# Reading a Mixed Site: A Nanobody Against a TrmB Family Regulator

How does a binder hold a surface that is greasy in the middle and charged around it? The target here is a TrmB family transcriptional regulator from Salinigranum, possibly one domain of it. Its site offers methionine, leucine and tyrosine side chains, with an arginine, an aspartate and a glutamate close by. A binder must cover the first group without leaving the charges badly matched.

The binder is a nanobody, a single antibody domain with three variable loops, CDR1 to CDR3. Structures and outcomes alike are computed, not measured: each verdict reflects how a structure prediction model rates the variant's interface. Whether any of these designs really binds is unknown.

Target sequence: MTQLAAPTTQSTTVDPLPSAIDSASAKLVYLYLDTVGPTTITELSAALDMRMLGLYSVLDTLASDGLVDSEGETYFLA

Starting nanobody sequence: QVQLQESGGGLVQPGGSLRLSCAASGTNLSINDMGWYRQAPGKERELVASIFSDGITEYAESVEGRFTISRDNVKNTLYLQMNSLKPEDTAMYYCRDLSRSSWGQGTQVTVSS

Backbone model:
Amino acid sequence: MTQLAAPTTQSTTVDPLPSAIDSASAKLVYLYLDTVGPTTITELSAALDMRMLGLYSVLDTLASDGLVDSEGETYFLA
Amino acid sequence: QVQLQESGGGLVQPGGSLRLSCAASGTNLSINDMGWYRQAPGKERELVASIFSDGITEYAESVEGRFTISRDNVKNTLYLQMNSLKPEDTAMYYCRDLSRSSWGQGTQVTVSS
């Protein structure tokens, strides 16, 4: 991956993602929910520019690992 | 209470076709996001086809052009038409309301010569 050069960058440490999260799409969804809080499927799809089918697949994986939960259409970190 | 019952699975030769059915009660299929999943031995469940509340359909790349999801609002039944079947399509197939976490027993599809 090529990183754009910037005049100054500050080193930031981000807590490691749970080791069960293997795909880039799953990491993105997890980090979004961690940052934003409870979010609907349509909001996730729009915000992350993900097809709904792919998003449902990712959420299923995260839910099966106990990392995400839902109430109605709203998803949130477990 | 929502109940979904899959049927229509069976043994089919490569290149063949099958149509799976999912009879629903306790939910209106026309207003929910619905999908078909499959799980092959030793693999994770995979969402292969979805039909959304607005009628738009989406497919996993592995089945696009071969599988078609549809619903019959009169019978409250979800379908999966599977054409040009390959041995790698062998799996237990499940229908599901995508907003709910429960799973049915599924229907077995076996593609073998």
């Amino acid at each position: 991956m090529t990183q754009l050069a910037a005049p100054t960058t500050q080193s930031t440490t981000v807590d490691p993602l749970p080791s069960a999260i293997d795909s880039a799409s799953a990491k993105l969804v997890y980090l979004y929910l961690d940052t934003v809080g409870p979010t609907t499927i349509t909001e996730l799809s729009a915000a992350l520019d993900m097809r709904m089918l792919g998003l449902y697949s990712v959420l299923d994986t995260l839910a099966s690992d106990g990392l995400v939960d839902s109430e109605g259409e709203t998803y949130f970190l477990a | 209470q929502v109940q979904l019952q899959e049927s229509g699975g069976g043994l089919v030769q490569p290149g063949g076709s099958l149509r799976l059915s999912c009879a629903a009660s306790g939910t209106n299929l026309s207003i929910n996001d619905m999908g078909w999943y499959r799980q092959a031995p030793g693999k994770e469940r995979e969402l292969v086809a979805s039909i959304f509340s607005d009628g738009i359909t989406e497919y996993a790349e592995s089945v696009e052009g071969r599988f078609t999801i549809s619903r019959d609002n009169v019978k409250n039944t979800l379908y999966l038409q599977m054409n040009s079947l390959k041995p790698e399509d062998t799996a237990m197939y499940y229908c599901r309301d995508l907003s709910r976490s429960s799973w049915g027993q599924g229907t077995q599809v076996t593609v073998s010569s």

Numbering runs sequentially along each chain, not by an antibody scheme.

In the starting model, binder E58 forms a salt bridge with target R51, and binder R96 forms one with target D60. Binder Y37 also hydrogen-bonds to D60 and lies against it. Binder L47 covers target L53, F52 covers M52 and Y56, and L98 covers Y56. Binder D33 hydrogen-bonds to Y56. Each trial below changes the parent sequence, meaning the best design so far.

## 1. E to Q at position 58

Binder E58, in CDR2, pairs with target R51, hydrogen-bonds through its side chain to the backbone of M52 and L53, and packs against L53. Q is similar in size and still polar, but uncharged. Tell me plainly whether E to Q at position 58 helps or harms the binder's binding.

Harms, and by a large margin in the prediction. The model no longer settles on a trustworthy placement, so there are no new contacts to read. The likely reason is the lost negative charge, which had matched R51. The parent sequence stays as it was.

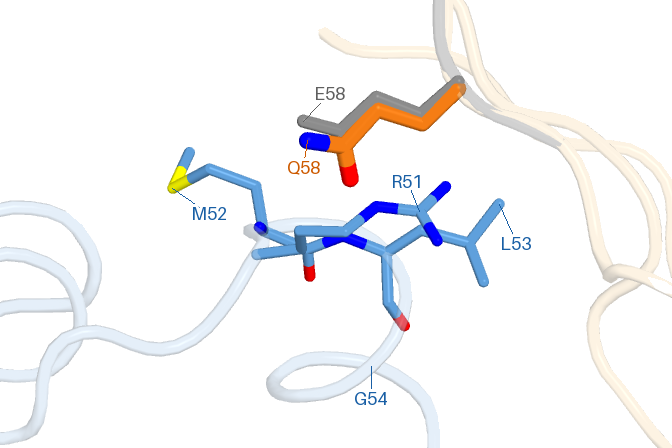
E to Q at position 58, old side chain gray and new one orange, with target R51, M52, L53 and G54 in blue; the variant is laid onto the parent's pose. Throughout, dashed lines are the polar contacts of just the one model drawn; some don't hold up in repeat predictions, and the text doesn't count them.

## 2. S to N at position 50, with Y to H at position 59

Both positions are in CDR2. Binder S50 only grazes target L53, while Y59 hydrogen-bonds to R51 through its own backbone. Does the variant with N50 and H59 weaken or strengthen the association of the binder with the target?

It weakens it, with a large predicted loss. The binding arrangement becomes uncertain, and because the changes came together, neither can be singled out. The old contacts don't explain so big a drop. The parent sequence is kept.

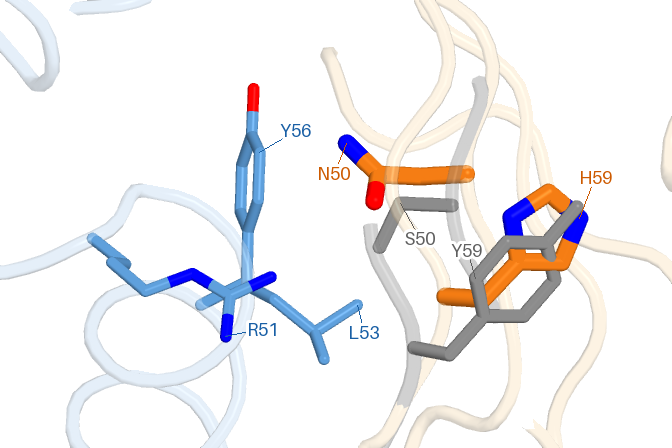
Y to H at position 59 and S to N at position 50, shown with target R51, L53 and Y56.

## 3. F to G at position 52, with S to Y at position 99

Binder F52, in CDR2, lays its ring on target M52 and Y56. Binder S99, in CDR3, comes only lightly near G72. One change removes a side chain and the other adds a large one. Is this variant worth pursuing for binding?

No, it is predicted to bind far worse. No dependable interface emerges. Losing the hydrophobic ring at 52 may contribute, but the bulk added at 99 could matter just as much. The parent sequence is unchanged.

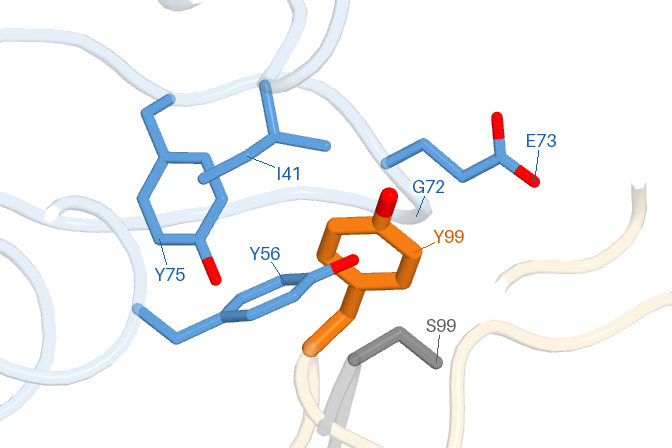
S to Y at position 99, shown with target I41, Y56, G72, E73 and Y75.

## 4. F to M at position 52, with E to L at position 58

Binder F52 still covers target M52 and Y56, and E58 still holds R51 and the backbone of M52 and L53. M and L are both hydrophobic, so this variant keeps grease at 52 and puts it in place of charge at 58. How would you describe the impact on binding?

Strongly negative, most likely, according to the prediction. The model loses confidence in where the nanobody sits. L58 cannot replace the charge of E58, a plausible cause, though M52 on the binder is not cleared. The parent sequence stands.

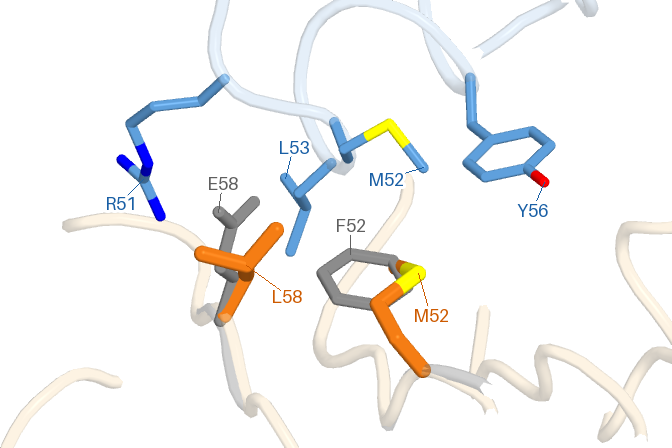
E to L at position 58 and F to M at position 52, laid onto the parent's pose, with target R51, M52, L53 and Y56.

## 5. S to T at position 99

Binder S99 has just a light contact with target G72. T keeps the hydroxyl and adds one methyl group. So if I introduce T at position 99, does binding go down?

No, it goes up in the prediction. T99 now lightly touches Y56, G72 and E73. The slightly larger side chain probably reaches a little more of the target while staying polar. T99 is carried forward in the parent sequence.

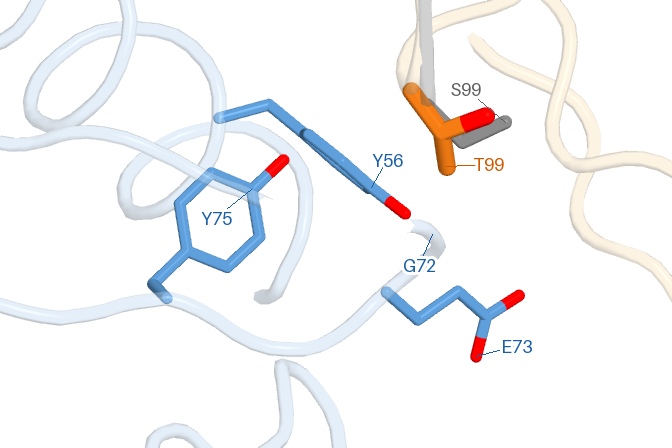
S to T at position 99, shown with target Y56, G72, E73 and Y75.

## 6. E to W at position 58, with T to Q at position 99

In the new parent sequence, binder E58 packs on target R51 and L53 and hydrogen-bonds to the backbone of M52 and L53. T99 lightly touches Y56, G72 and E73. Does putting W at 58 and Q at 99 hurt the binder's binding?

Yes, it hurts predicted binding badly. No reliable pose remains. W58 is bulky and uncharged, a poor stand-in for E58, but Q99 arrived with it and the blame cannot be divided. The parent sequence keeps E58 and T99.

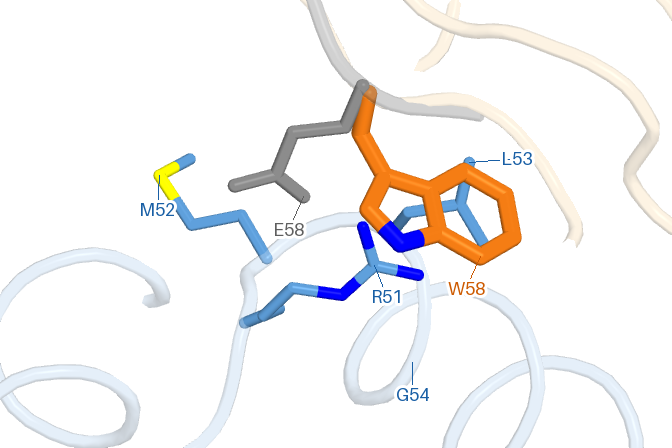
E to W at position 58, laid onto the parent's pose, with target R51, M52, L53 and G54.

## 7. E to M at position 58, with T to L at position 99

The same two binder residues change again, from the same contacts: E58 with target R51, M52 and L53, and T99 lightly with Y56, G72 and E73. This time both replacements are hydrophobic. Tell me plainly whether the pair helps or harms the binder's binding.

Harms, and the predicted drop is large. The interface cannot be modelled with confidence. Both positions lose polarity, which probably suits neither the arginine nor the glutamate nearby, though the trial cannot say which loss matters more. The parent sequence remains.

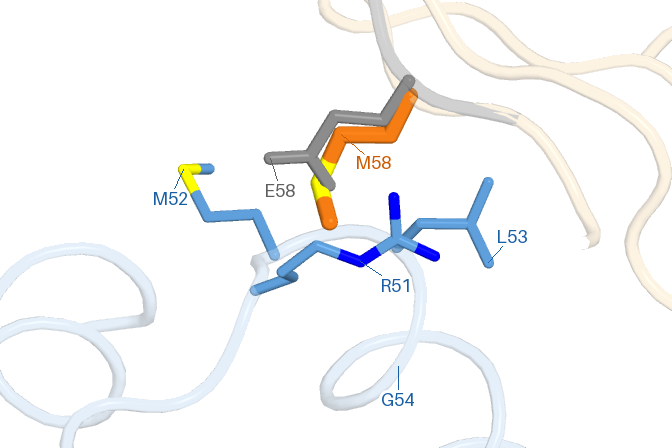
E to M at position 58, laid onto the parent's pose, with target R51, M52, L53 and G54.

## 8. F to N at position 52, with L to M at position 98

Binder F52 packs on target M52 and Y56, and L98, in CDR3, packs on Y56. N is small and polar, while M stays hydrophobic. Does the variant with N52 and M98 weaken or strengthen the association of the binder with the target?

It does neither: predicted binding is about the same. N52 now packs on I41 and hydrogen-bonds to T42, and M98 still packs on Y56. Elsewhere on the binder, L47 and S50 gain packing on Y56, and S53 gains a hydrogen bond to E73. These gains may offset the lost ring. The parent sequence is not replaced.

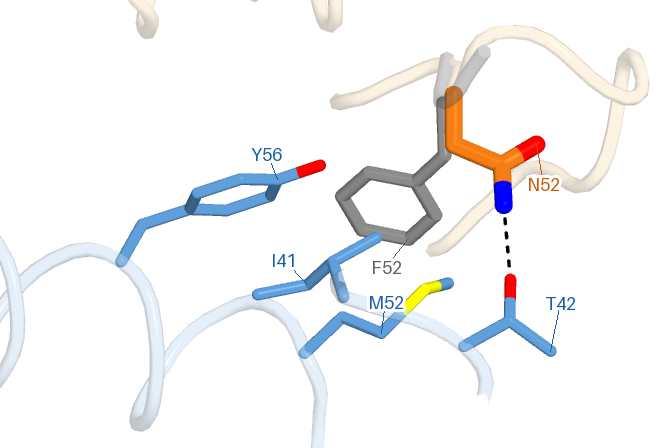
F to N at position 52, with the old binder laid onto the new pose and target I41, T42, M52 and Y56 shown.

## 9. D to F at position 33

Binder D33, in CDR1, hydrogen-bonds to target Y56 and packs on it, but its negative charge also lies close to that of E73. F removes the charge and adds an aromatic ring. Is the variant with F33 worth pursuing for binding?

No, it is expected to bind far worse. The pose is lost. F cannot supply the side-chain hydrogen bond that D33 made, which may outweigh any relief from the like charges. The parent sequence keeps D33.

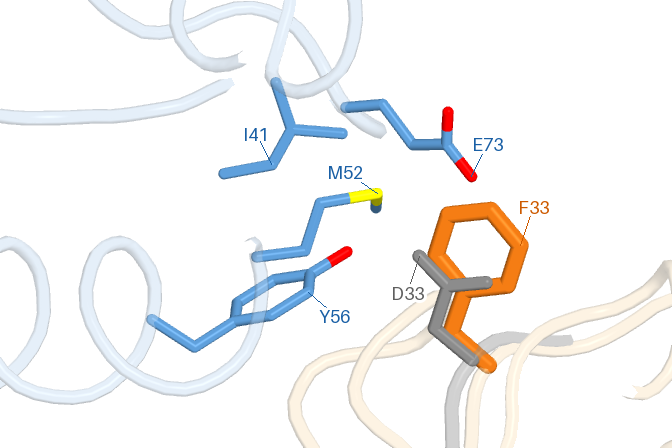
D to F at position 33, laid onto the parent's pose, with target I41, M52, Y56 and E73.

## 10. T to D at position 99

Binder T99 lightly touches target Y56, G72 and E73. D is also small and polar, but negatively charged. How would you describe the impact of D at position 99 on binding?

Negative, most likely: the prediction is plainly worse, though the interface does not collapse. D99 even gains a hydrogen bond to Y56. The probable cost is a second acid placed near E73. T99 stays in the parent sequence.

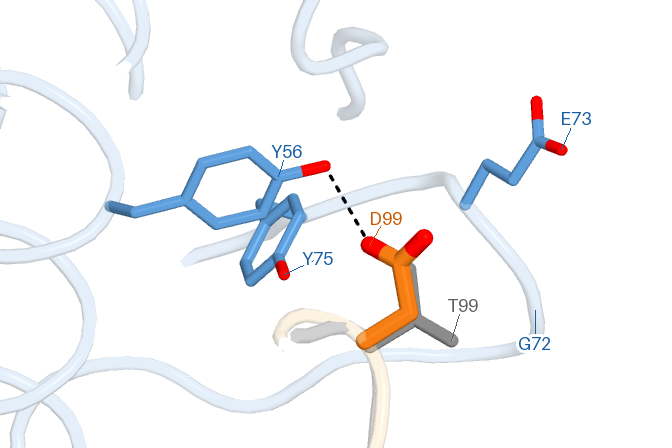
T to D at position 99, shown with target Y56, G72, E73 and Y75.

## 11. D to N at position 33, with Y to I at position 59

Binder D33 hydrogen-bonds to target Y56 while sitting near E73, and Y59 uses its backbone to hydrogen-bond to R51. N is close to D in size but neutral. So if I introduce N33 and I59 together, does binding go down?

No, it goes up, by the model's estimate. N33 hydrogen-bonds to both Y56 and E73, and I59 keeps the backbone hydrogen bond to R51. Binder T99 also gains a hydrogen bond to E73 and packs on it. Removing a like charge near E73 is a likely help, but the share owed to each change is unresolved. Both enter the parent sequence.

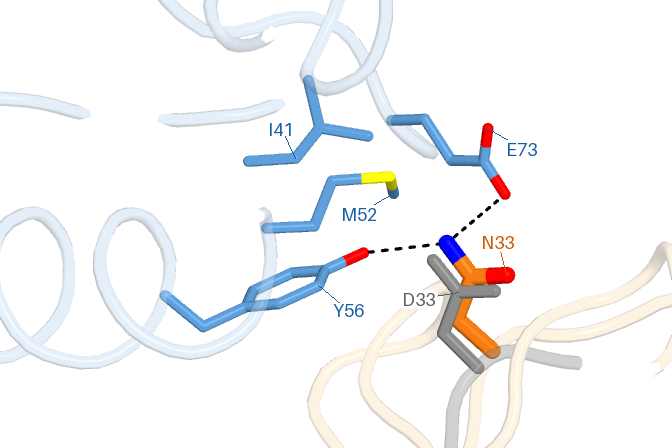
D to N at position 33, shown with target I41, M52, Y56 and E73.

## 12. I to L at position 59, with T to I at position 99

Binder I59 holds target R51 through its backbone. T99 now packs on G72 and E73 and hydrogen-bonds to E73. Does replacing them with L59 and I99 hurt the binder's binding?

Yes, it hurts modelled binding severely. The model finds no firm arrangement. I99 cannot make the side-chain hydrogen bond available to T, a reasonable suspect, but L59 came with it. The parent sequence is retained.

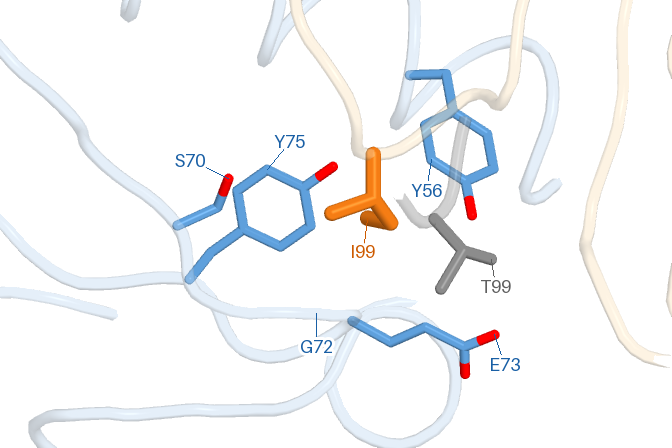
T to I at position 99, laid onto the parent's pose, with target Y56, S70, G72, E73 and Y75.

## 13. F to Y at position 52, with E to W at position 58

In this parent sequence, binder F52 packs on target M52 alone. E58 packs on R51 and L53 and hydrogen-bonds to the backbone of M52 and L53. Tell me plainly whether Y52 with W58 helps or harms the binder's binding.

Harms, with a large predicted fall. No convincing pose comes back. Y keeps the aromatic ring at 52, whereas W removes the charge at 58, so W58 is the likelier problem, though this trial alone does not prove it. The parent sequence is unaltered.

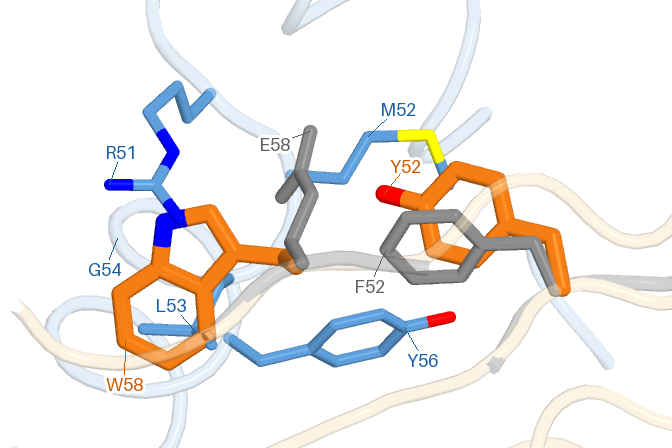
F to Y at position 52 and E to W at position 58, laid onto the parent's pose, with target R51, M52, L53, G54 and Y56.

## 14. I to K at position 59, with R to N at position 96

Binder I59 hydrogen-bonds to target R51 through its backbone, and R96, in CDR3, forms a salt bridge with D60. K brings a positive charge, and N takes one away. Does the variant with K59 and N96 weaken or strengthen the association of the binder with the target?

It weakens it, and the computed loss is large. The placement is no longer dependable. K59 puts positive charge near R51 while N96 gives up the charge that paired with D60. Either could be responsible. The parent sequence keeps I59 and R96.

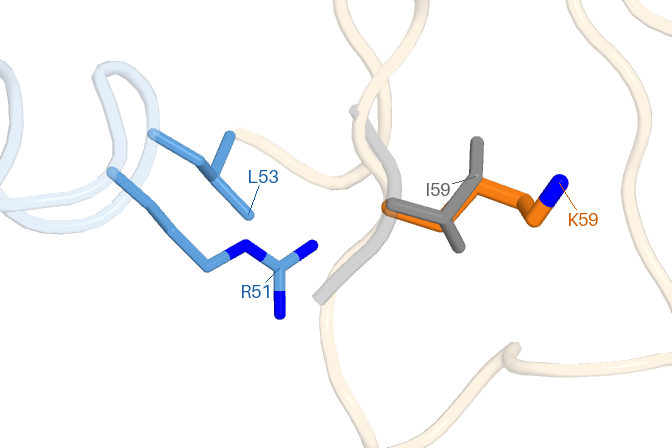
I to K at position 59, shown with target R51 and L53.

## 15. F to W at position 52

Binder F52 packs on target M52. W is aromatic too, but larger. Is the variant with W52 worth pursuing for binding?

No, it is predicted to bind far worse. The model gives no secure interface. Since aromatic character is kept, the extra size is the likeliest fault. F52 stays in the parent sequence.

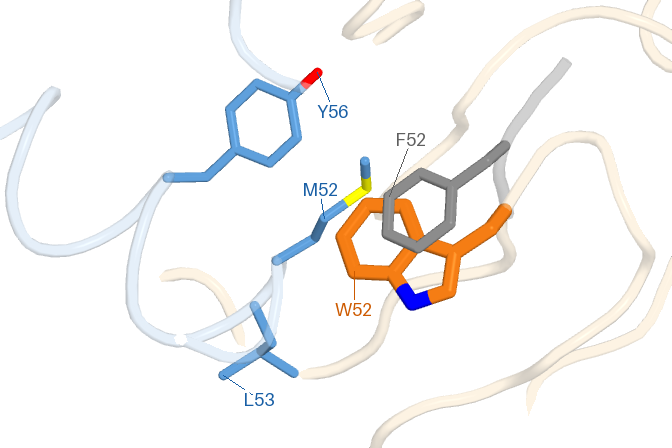
F to W at position 52, shown with target M52, L53 and Y56.

## 16. N to V at position 33, with E to L at position 58

Binder N33 hydrogen-bonds to target Y56 and E73, and E58 packs on R51 and L53 while hydrogen-bonding to the backbone of M52 and L53. V and L are both hydrophobic. How would you describe the impact of the two changes on binding?

Negative, most likely, and heavily so in the prediction. The complex has no settled model. Neither new side chain can form the hydrogen bonds its predecessor made, but their separate costs are unknown. The parent sequence is kept.

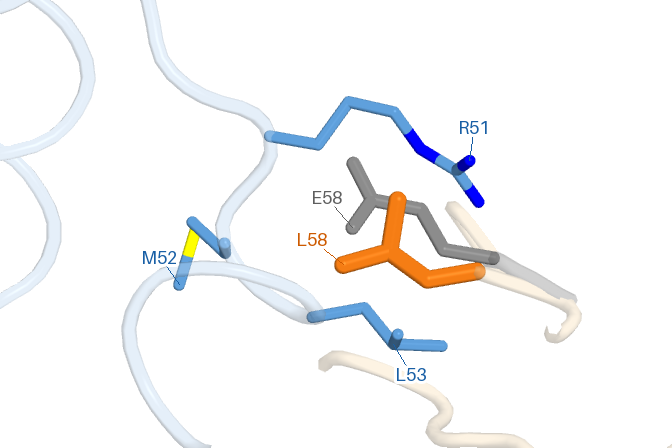
E to L at position 58, laid onto the parent's pose, with target R51, M52 and L53.

## 17. F to Y at position 52, with I to T at position 56

Binder F52 packs on target M52. I56, also in CDR2, has no steady contact with the target. So if I introduce Y52 and T56, does binding go down?

No, it goes up in the prediction. Y52 packs on both M52 and Y56 and hydrogen-bonds through its side chain to the backbone of L53. T56 still has no steady contact, and binder E58 loses its packing on R51. Y probably helps by keeping the ring and adding a polar group, though T56 may contribute in a way the contacts don't show. Both changes join the parent sequence.

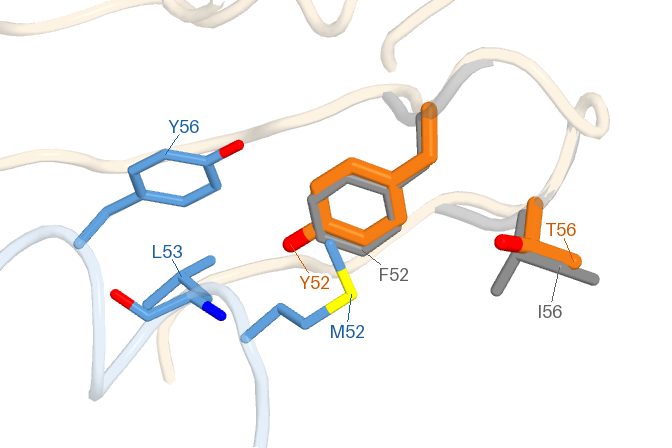
F to Y at position 52 and I to T at position 56, shown with target M52, L53 and Y56.

## The best design

The overall best is the design from trial 17, carrying N33, Y52, T56, I59 and T99. It is predicted to bind far better than the starting nanobody, with a confidently modelled interface.

Final nanobody sequence: QVQLQESGGGLVQPGGSLRLSCAASGTNLSINNMGWYRQAPGKERELVASIYSDGTTEIAESVEGRFTISRDNVKNTLYLQMNSLKPEDTAMYYCRDLTRSSWGQGTQVTVSS

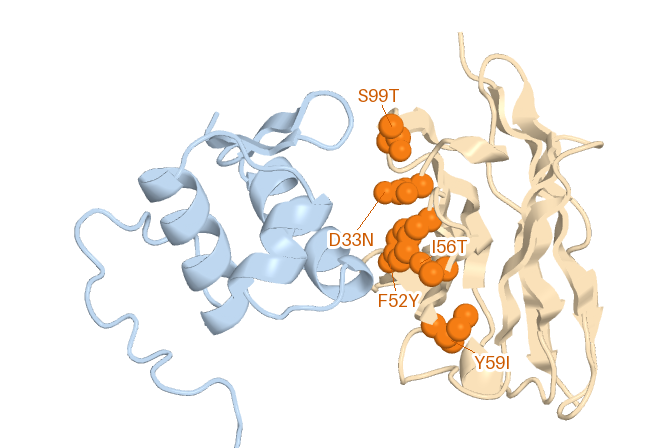
The whole final complex, target pale blue and binder pale orange, with the side chains that differ from the start as orange spheres.

## What this target wants from a binder

The predictions favor an acid at binder position 58. Q alone fails badly there, and L, M and W fail in every pairing tried. In the final model E58 no longer packs on target R51, yet it still hydrogen-bonds to the backbone of M52 and L53.

At position 52, they favor a ring of moderate size over M52 and Y56. Y does well alongside T56, while W alone is too much. The ring is not strictly required, since N with M98 holds steady through a different set of contacts.

Near target E73, the favored side chains are small or medium, polar and uncharged. T suits position 99, where D alone is worse; Y, Q, L and I all appear in failed pairs. N suits position 33, in a pair with I59, whereas F alone fails and V fails in company.

Position 59 meets R51 through its backbone. I is accepted there, but H, L and K appear only in failed pairs, so their own effects remain open.

Binder R96 is best kept opposite D60, though its one replacement was tested together with K59. Y37 on D60 and L47 on L53 and Y56 were never changed; their contacts argue for keeping them. L98 covers Y56, and M seems tolerable there. Above all, avoid losing the acid at 58, adding negative charge near E73, or forcing extra bulk in at 52.